# Substitutions in an antibody Fv against tRNA 2-thiouridine synthesizing protein A

The target, tRNA 2-thiouridine synthesizing protein A from Halobacteria: MECVDVTGEVCPRPALIVRRRLSDLEPDDELLVRGDYPPAKRNLRRTCTKHGYDVEDRPPSEDRDGGFELLIRPTEAAGSRRRAEDDDRR

The starting Fv: VH: EVQLVESGGGLVQPGRSLRLSCTASGFTFSSYNMSWVRQAPGKGLEWVAEISSPTPPIHTEYAESVKGRFTISRDDSKSIVYLQMNSLRTEDTALYYCTRLSEEDDISTSQIFDYMDVWGKGTTVTVSS VL: DIQMTQSPSSVSASVGDRVTITCRASQSIGSFLNWYQQKPGKAPKLLIYAASSLQSGVPSRFSGSGSGTDFTLTISSLQPEDFASYFCQQANTDVLTFGGGTKVEME

Here is the predicted structure of the unmutated complex.
């Protein structure tokens, strides 16, 4: 499982950071995203879901009071769509 | 013509239940997130609930004032979104609007902006002794 | 929840006036802010999304600006059909919130 921490980042940077990490993710691996900026959480969920990723809200670990954790899993469709989208550019 | 038509409003006593329906037409209903927004007489707008399009995972979200009492659901075969309202209180008295959420994808920043671009005319719920 | 504070709560204006309405978020919401118009007895209508993007069919006299916490809706030359209430709405969190509204009235 890969981890990325976007704590201290405000929109649009959390989405840009996560997009880059997802493009490098192995097809059977997962990305755990941690952040402290609630407005970014909704945007991250919508963006990842639109690109075919499964997104699960996770309760933050006890050593991180407040904020959010999202577990992002590639699906078979997400892997193929992600690669095509990087090449195609809308 | 894109259209949303709410129904099911009425006069009910506190503690009772009511189910609102919103029938959608003129667009691919299953491709859109849907929401409910209410407006108490003479007051501003208050968002109530949202339900994502049926592409898994289905996500619902509620205003704190209604969480645990209201349930949003959808039936895509009928193009209907529902709001089940239990344990109604006098402060739930309002005109209830059904809304469609549209999205604008900004690929350059990896952001999706959404907004309520279609509104119904609303259905009135009055909760009174 | 993100609190949205609109000001002024009402304004009296004449046709042709420039009208400015402000909206402040209790924390940064980026550009995830929408503006709606509501005429008496009617459903709200979307004017602006993403802080500054004009919805199709909305007259160009309407414009939106701002990012972060401070946002402005401007009507460059008020028309008779613009007397209405205006609401901002943030869409950056799971819980959506509206501002309290601004009523634009005929002088």
């Amino acid at each position: 499982m890969e981890c990325v921490d976007v704590t201290g980042e405000v929109c649009p940077r959390p989405a840009l950071i996560v997009r880059r990490r997802l493009s490098d993710l192995e097809p059977d691996d997962e990305l755990l995203v941690r952040g402290d900026y609630p407005p970014a959480k909704r945007n991250l969920r919508r963006t990842c879901t639109k690109h075919g990723y499964d997104v699960e809200d996770r309760p933050p670990s006890e050593d991180r009071d407040g904020g959010f954790e999202l577990l992002i899993r590639p699906t078979e469709a997400a892997g193929s769509r992600r690669r095509a989208e990087d090449d195609d550019r809308r | 013509e894109v259209q949303l038509v709410e129904s099911g409003g009425g006069l009910v006593q506190p503690g009772r239940s009511l189910r609102l329906s919103c029938t959608a037409s003129g667009f691919t209903f299953s491709s859109y997130n849907m929401s409910w927004v209410r407006q108490a007489p003479g007051k501003g707008l208050e968002w109530v609930a949202e339900i994502s399009s049926p592409t898994p995972p289905i996500h619902t979200e509620y205003a704190e004032s209604v969480k645990g009492r209201f349930t949003i659901s959808r039936d895509d075969s009928k193009s209907i979104v529902y709001l089940q309202m239990n344990s109604l209180r006098t402060e739930d008295t309002a005109l209830y609007y059904c809304t469609r959420l549209s999205e604008e994808d900004d690929i350059s920043t990896s952001q999706i902006f959404d907004y309520m671009d279609v509104w119904g005319k609303g259905t009135t719920v009055t909760v009174s002794s | 929840d993100i609190q949205m504070t609109q000001s002024p709560s009402s304004v009296s204006a004449s046709v042709g006036d420039r009208v400015t309405i402000t909206c402040r978020a209790s924390q940064s919401i980026g550009s995830f802010l929408n503006w709606y118009q509501q005429k008496p007895g009617k459903a709200p209508k979307l004017l602006i999304y993403a802080a500054s993007s004009l919805q199709s069919g909305v007259p160009s006299r309407f414009s939106g600006s701002g990012s972060g916490t401070d946002f402005t809706l401007t009507i460059s030359s008020l028309q008779p059909e613009d007397f209405a209430s205006y609401f901002c709405q943030q869409a950056n969190t799971d819980v959506l919130t509206f501002g309290g509204g601004t009523k634009v009235e005929m002088e």

The site is mostly helical and rich in positive charge. Target Arg42, Arg46 and Lys50 meet acidic heavy-chain residues, and CDR-H3 reaches across to target Pro12 and Arg19. The light chain covers target Tyr37 and Pro39 and forms salt bridges with target Lys41 and Arg45.

All structures and binding effects here are computed, and none is measured. Numbering runs sequentially along each chain. Binder residues are marked heavy or light, and unmarked residues belong to the target. Each candidate is built on, and compared with, the parent sequence, meaning the best design so far.

## Heavy T109F

What happens when a small CDR-H3 residue becomes aromatic?

Result: Heavy T109F is predicted to impair binding. The threonine only grazes target Pro12, Ala15 and Leu16. With phenylalanine the binder cannot be placed reliably, so there are no trustworthy new contacts to explain the loss.

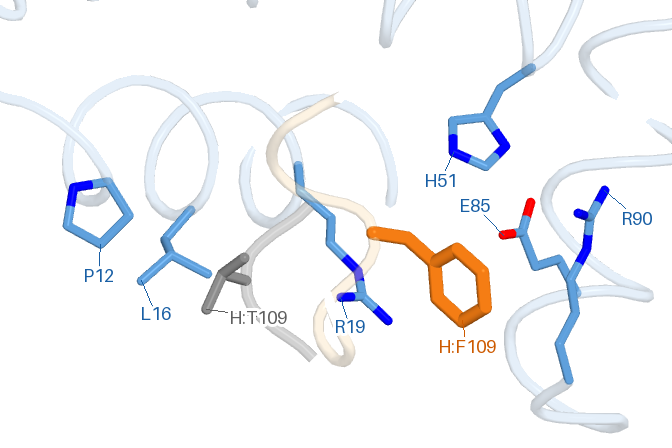
Heavy T109F, laid onto the parent's pose, with the old side chain gray, the new one orange, and target residues including Pro12, Leu16 and Arg19 blue. These views use one predicted model apiece and draw its polar contacts as dashes; the text goes by what most predictions agree on, which may be fewer bonds.

## Heavy S110W

How does tryptophan fare one position along?

Result: With heavy S110W the modelled interaction gets much stronger, and this candidate becomes the parent sequence. Serine lies against target Ala15 and Arg19, hydrogen bonding to the latter. Tryptophan spans Arg19, Leu22, Thr47 and His51 and hydrogen bonds to His51, while its backbone bond moves from Thr47 to Asn43. The indole probably fills a space between helices that serine leaves open.

Elsewhere, heavy Ser108 gains a backbone hydrogen bond to Arg19 and light Asp94 a salt bridge to Arg42, while heavy Glu50 loses its bridge to Arg46.

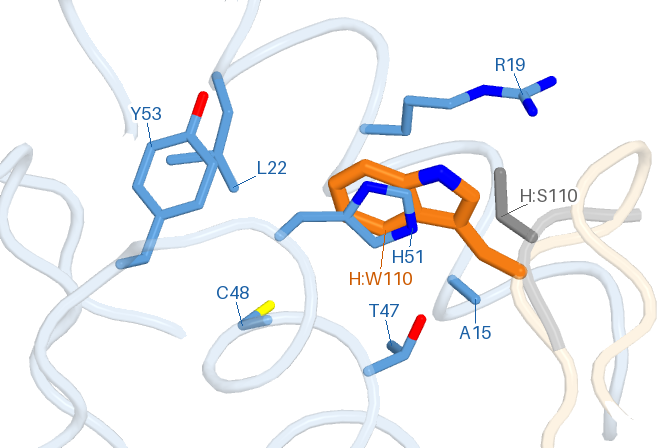
Heavy S110W among target Arg19, Leu22, Thr47 and His51.

## Light N92D

Does this basic site welcome another acid in CDR-L3?

Result: Light N92D underperforms in silico. Asparagine rests against target Pro39, whereas aspartate only brushes Pro38 and Arg42 and forms no salt bridge. The candidate seems to trade a useful contact for an unpaired charge.

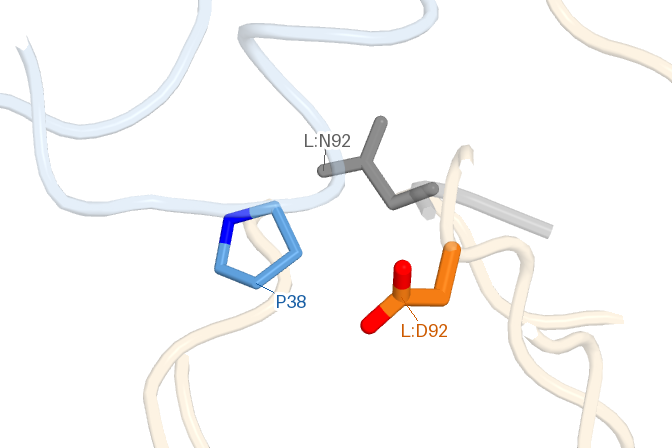
Light N92D near target Pro38, with the old binder laid onto the new pose.

## Heavy W110F

Can phenylalanine do the work of the tryptophan?

Result: Heavy W110F is predicted to diminish binding. The smaller ring keeps target Arg19, Thr47 and His51 and adds Ala15 and Cys48, but loses Leu22 and the hydrogen bond to His51. Salt bridges to Lys50 and Arg42 also disappear elsewhere. The indole's reach and its NH group may both matter.

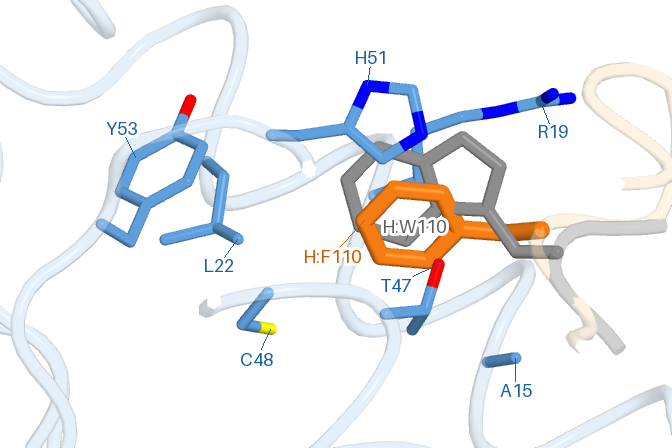
Heavy W110F with target Ala15, Arg19, Leu22, Cys48 and His51.

## Heavy E50V/light D94F

What follows when two acids turn hydrophobic?

Result: Heavy E50V/light D94F is disfavored by the calculation. Both acids lose salt bridges to target Arg42, and light Asp94 also gives up Arg45. Valine finds no steady partner, while phenylalanine leans on Arg46. Lost charge pairing is a likely cause, though the two effects cannot be separated.

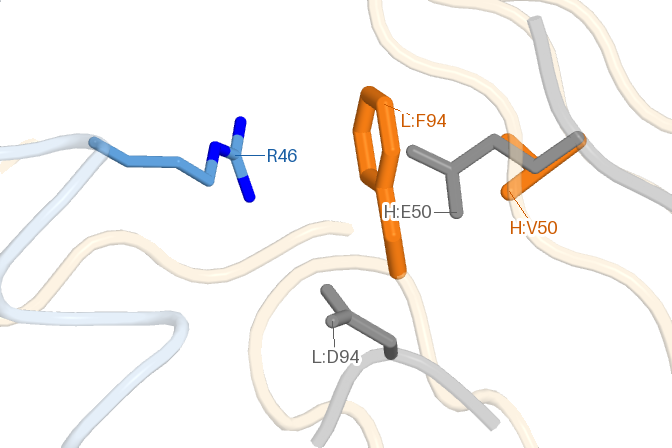
Heavy E50V/light D94F near target Arg46, with the old binder laid onto the new pose.

## Light A91W

What does a much larger side chain do at light position 91?

Result: Light A91W leaves predicted binding about the same, so it is not kept. Tryptophan lies against target Arg42, which alanine scarcely reaches. Meanwhile Pro39 exchanges its contact with light Thr93 for one with light Phe32, suggesting that packing is rearranged with little net gain.

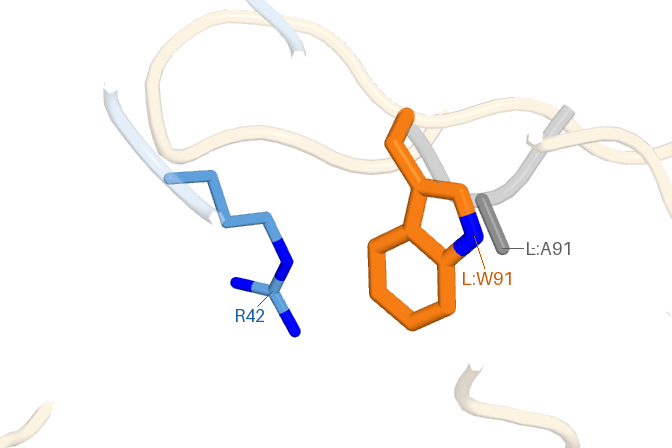
Light A91W beside target Arg42.

## Heavy Q111M/light D94W

How do nonpolar substitutions in both CDR3 loops fare?

Result: Heavy Q111M/light D94W performs on a par with the parent sequence in silico. Methionine keeps glutamine's contact with target Pro12 and adds Cys11 and Asn43. Tryptophan rests on Arg42 but forfeits aspartate's salt bridges to Arg42 and Arg45. Added packing may offset lost charge pairing, and neither substitution is carried forward.

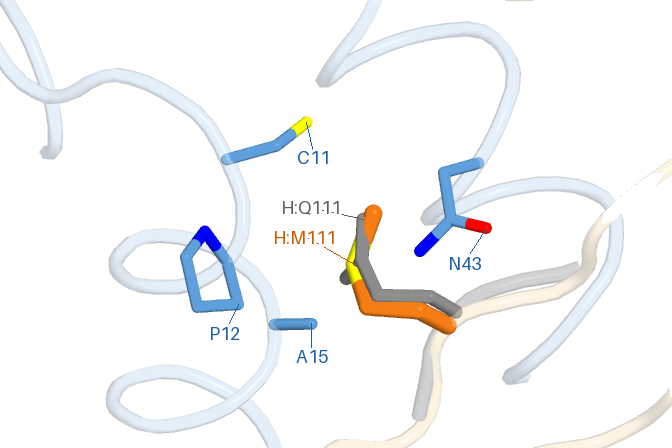
Heavy Q111M with target Cys11, Pro12, Ala15 and Asn43.

## Light S28M

Does a longer side chain in CDR-L1 make a difference?

Result: With light S28M the modelled interaction is essentially unchanged, and the serine stays. Methionine retains the backbone hydrogen bond to target Tyr37 and also nestles against that residue, but light Thr93 loses touch with Pro38. These changes may cancel.

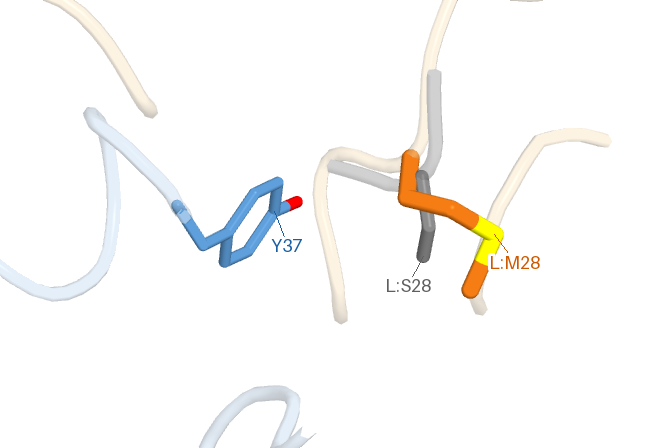
Light S28M beside target Tyr37.

## Light A91V

What about valine at light position 91?

Result: Light A91V is predicted to impair binding. Like alanine, valine hardly meets target Arg42, and light Thr93 loses its backbone hydrogen bond to that arginine. Since tryptophan is tolerated here, size alone is an unlikely cause. Branching close to the backbone may disturb the loop.

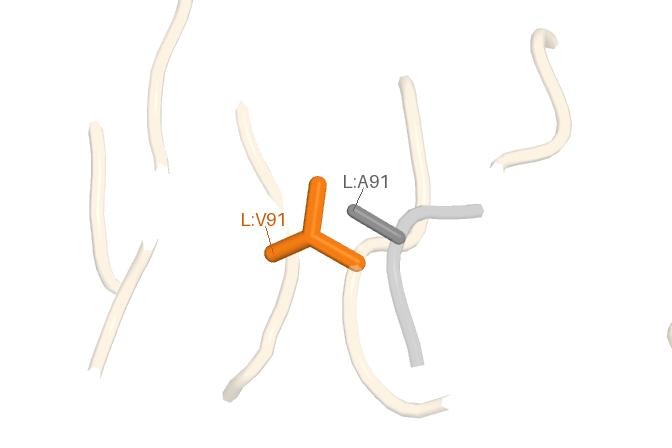
Light A91V, with no target residue near enough to be drawn.

## Heavy Q111E

How much does it matter if an amide becomes an acid of similar shape?

Result: The modelled interaction gets much weaker with heavy Q111E. Both residues sit against target Pro12. Light Thr93 loses its hold on Pro38 and Arg42, but that also happens with heavy Q111M/light D94W at no net cost, so the contacts do not explain so large a drop. One possibility is the cost of stripping water from an unpaired carboxylate.

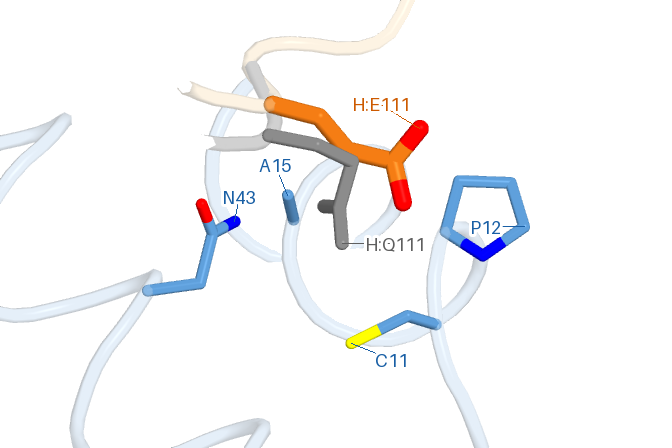
Heavy Q111E with target Cys11, Pro12, Ala15 and Asn43.

## Heavy E103W/Q111Y

What do two more aromatic rings do in CDR-H3?

Result: Heavy E103W/Q111Y is strongly disfavored by the calculation. Tryptophan replaces salt bridges to target Arg46 and Lys50 with contacts to Lys50, Glu85 and Arg89. Tyrosine keeps Pro12 and adds Cys11 and Asn43. The pose shifts, however, and the loop loses backbone hydrogen bonds to Arg19 and Asn43. Together the rings may unseat CDR-H3.

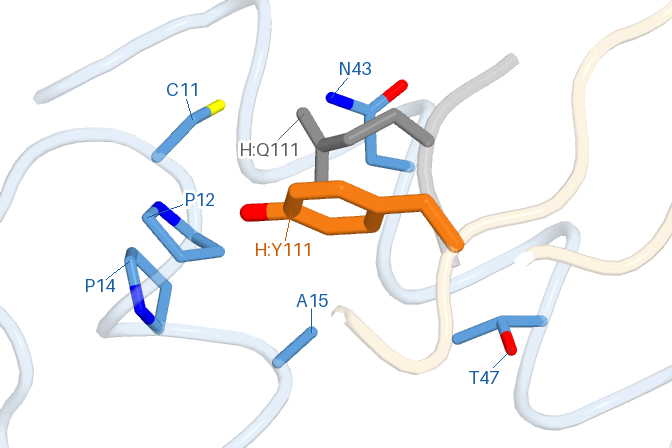
Heavy Q111Y with target Cys11, Pro12, Asn43 and Thr47.

## Heavy P57R/light N92A

What comes of an arginine in CDR-H2 together with a shorter side chain in CDR-L3?

Result: Heavy P57R/light N92A is predicted to boost binding, and both substitutions enter the parent sequence. Proline only skims target Thr49, whereas arginine forms a salt bridge with Asp54 on a strand. Alanine preserves the Pro39 contact that aspartate loses at the same position. The new bridge is a plausible source of the gain, but neither substitution is tested alone.

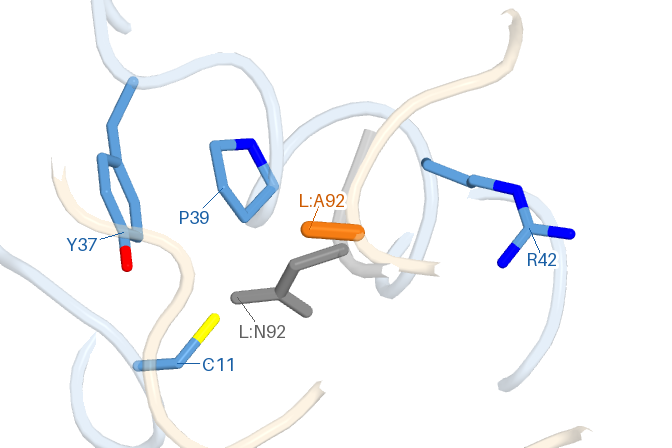
Light N92A with target Cys11, Tyr37, Pro39 and Arg42.

## Heavy E103N

What if a salt-bridging glutamate becomes a neutral amide?

Result: Heavy E103N outperforms the parent sequence in silico and takes its place. Bridges to target Arg46 and Lys50 give way to a hydrogen bond with Lys50. Heavy Arg57 gains contact with Glu56 and the backbone of Val55, while the light chain loses hydrogen bonds to Tyr37 and Arg42.

The local contacts do not readily explain the gain. With heavy Asp105 and heavy Asp114 nearby, removing an acid may ease crowding of negative charge.

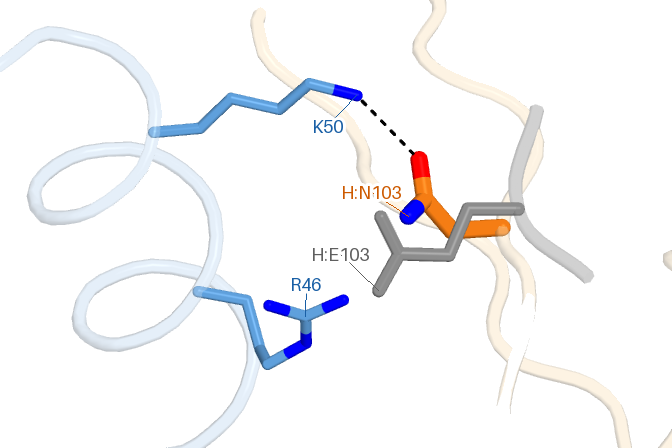
Heavy E103N beside target Arg46 and Lys50.

## Heavy D114W/light D94Y

Can aromatic rings stand in for aspartates that face arginines?

Result: Heavy D114W/light D94Y is predicted to diminish binding sharply. Tryptophan still touches target Arg46, but the bridges to Arg42 and Arg46 are gone. Tyrosine lies along Arg42, Arg45 and Arg46 and hydrogen bonds to Arg45, at the cost of bridges to Lys41 and Arg45. For this pair, ring contacts appear a poor replacement for complementary charge.

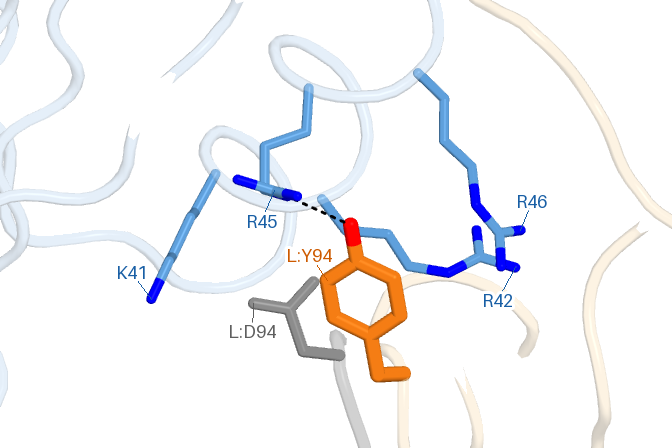
Light D94Y with target Lys41, Arg42, Arg45 and Arg46.

## Heavy P56R

What does a second arginine do in CDR-H2?

Result: The calculation is indifferent to heavy P56R, and the proline stays. Contacts with target Asp54 and Thr75 are exchanged for packing against Thr49 and Gly52 and a hydrogen bond to Thr75. Unlike its neighbor, this arginine forms no salt bridge, which may be why it adds nothing.

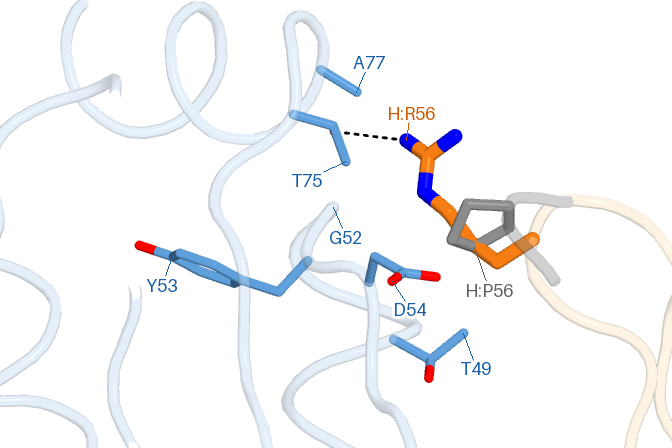
Heavy P56R with target Thr49, Gly52, Asp54 and Thr75.

## Heavy W110D/light S28L

How does an acid near target Arg19 fare, along with a leucine in CDR-L1?

Result: Heavy W110D/light S28L makes the modelled interaction weaker. Aspartate bridges to Arg19 and touches Leu16, but abandons Leu22, Thr47 and His51. The new leucine makes a backbone hydrogen bond to Tyr37, which the parent's serine only grazes. Losing the indole probably contributes, as heavy W110F suggests, though this pair does not isolate it.

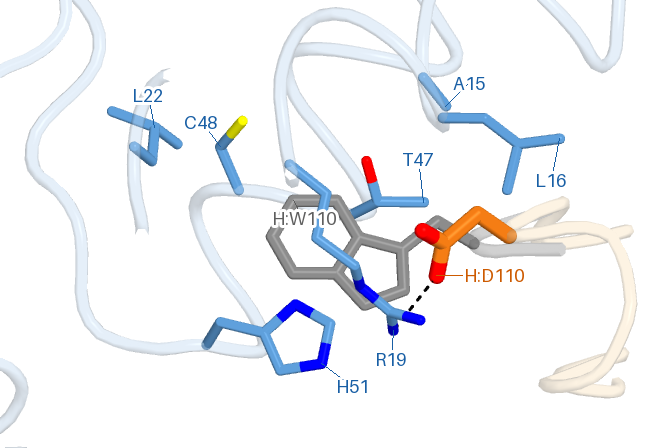
Heavy W110D with target Leu16, Arg19, Leu22, Thr47 and His51.

## Light G30D/T93D

Do two extra light-chain acids shift the balance?

Result: Predicted binding holds about level with light G30D/T93D, and the parent sequence stands. Light Asp30 meets target Cys11 and hydrogen bonds to Tyr37, which glycine hardly reaches. Light Asp93 keeps the backbone bond to Arg42 but loses threonine's contacts with Pro38 and Pro39. Neither acid forms a salt bridge, and the gains and losses seem to balance.

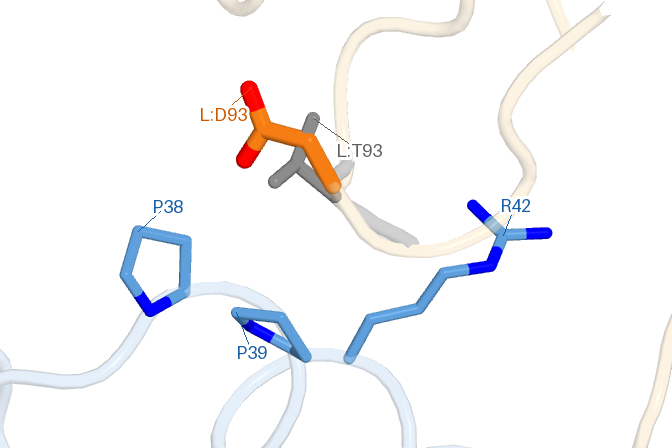
Light T93D with target Pro38, Pro39 and Arg42.

## Heavy P57R/E103N/S110W with light N92A

The best design in the series combines these substitutions. It far outperforms the starting Fv in silico, and its interface is predicted with confidence.

Its sequence: VH: EVQLVESGGGLVQPGRSLRLSCTASGFTFSSYNMSWVRQAPGKGLEWVAEISSPTPRIHTEYAESVKGRFTISRDDSKSIVYLQMNSLRTEDTALYYCTRLSNEDDISTWQIFDYMDVWGKGTTVTVSS VL: DIQMTQSPSSVSASVGDRVTITCRASQSIGSFLNWYQQKPGKAPKLLIYAASSLQSGVPSRFSGSGSGTDFTLTISSLQPEDFASYFCQQAATDVLTFGGGTKVEME

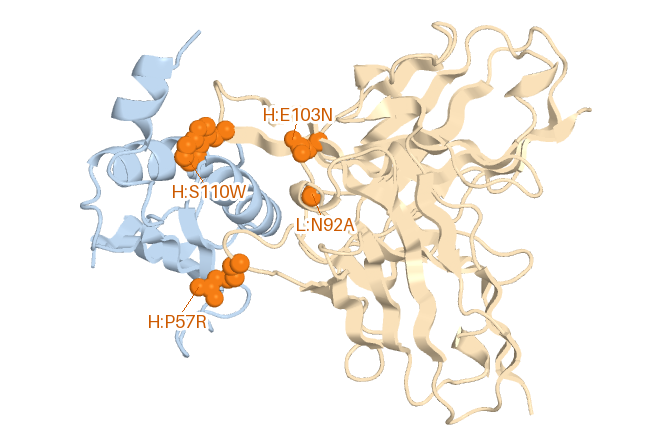
The whole final complex, with the target pale blue, the binder pale orange and the side chains that differ from the start as orange spheres.

## What does this target want from a binder?

The predictions most clearly favor tryptophan at heavy 110, where it spans target Arg19, Leu22, Thr47 and His51 and offers a hydrogen bond. Around it, heavy Ile107 and heavy Ser108 hold Arg19 through their backbones, heavy Gln111 sets a neutral side chain against Pro12, and heavy Ile112 lies along Arg46, Thr47 and Lys50.

They also favor charge matched to local partners. Acids at heavy 50, heavy 114 and light 94 pair with the cluster of Lys41, Arg42, Arg45 and Arg46, while arginine at heavy 57 meets Asp54 and Glu56, although the evidence for each comes from paired substitutions. At heavy 103, neutral asparagine is preferred to glutamate. Small neutral residues at light 92 and light 93 cover Pro39.

The calculations argue against unpaired acids at heavy 111 or light 92, phenylalanine at heavy 109 or heavy 110, and valine at light 91. They also disfavor aromatic rings at heavy 103 and heavy 111 together, and replacing light Asp94 along with heavy Glu50 or heavy Asp114 by hydrophobic or aromatic residues. Extra packing at light 28 or light 91 is tolerated but brings no predicted gain.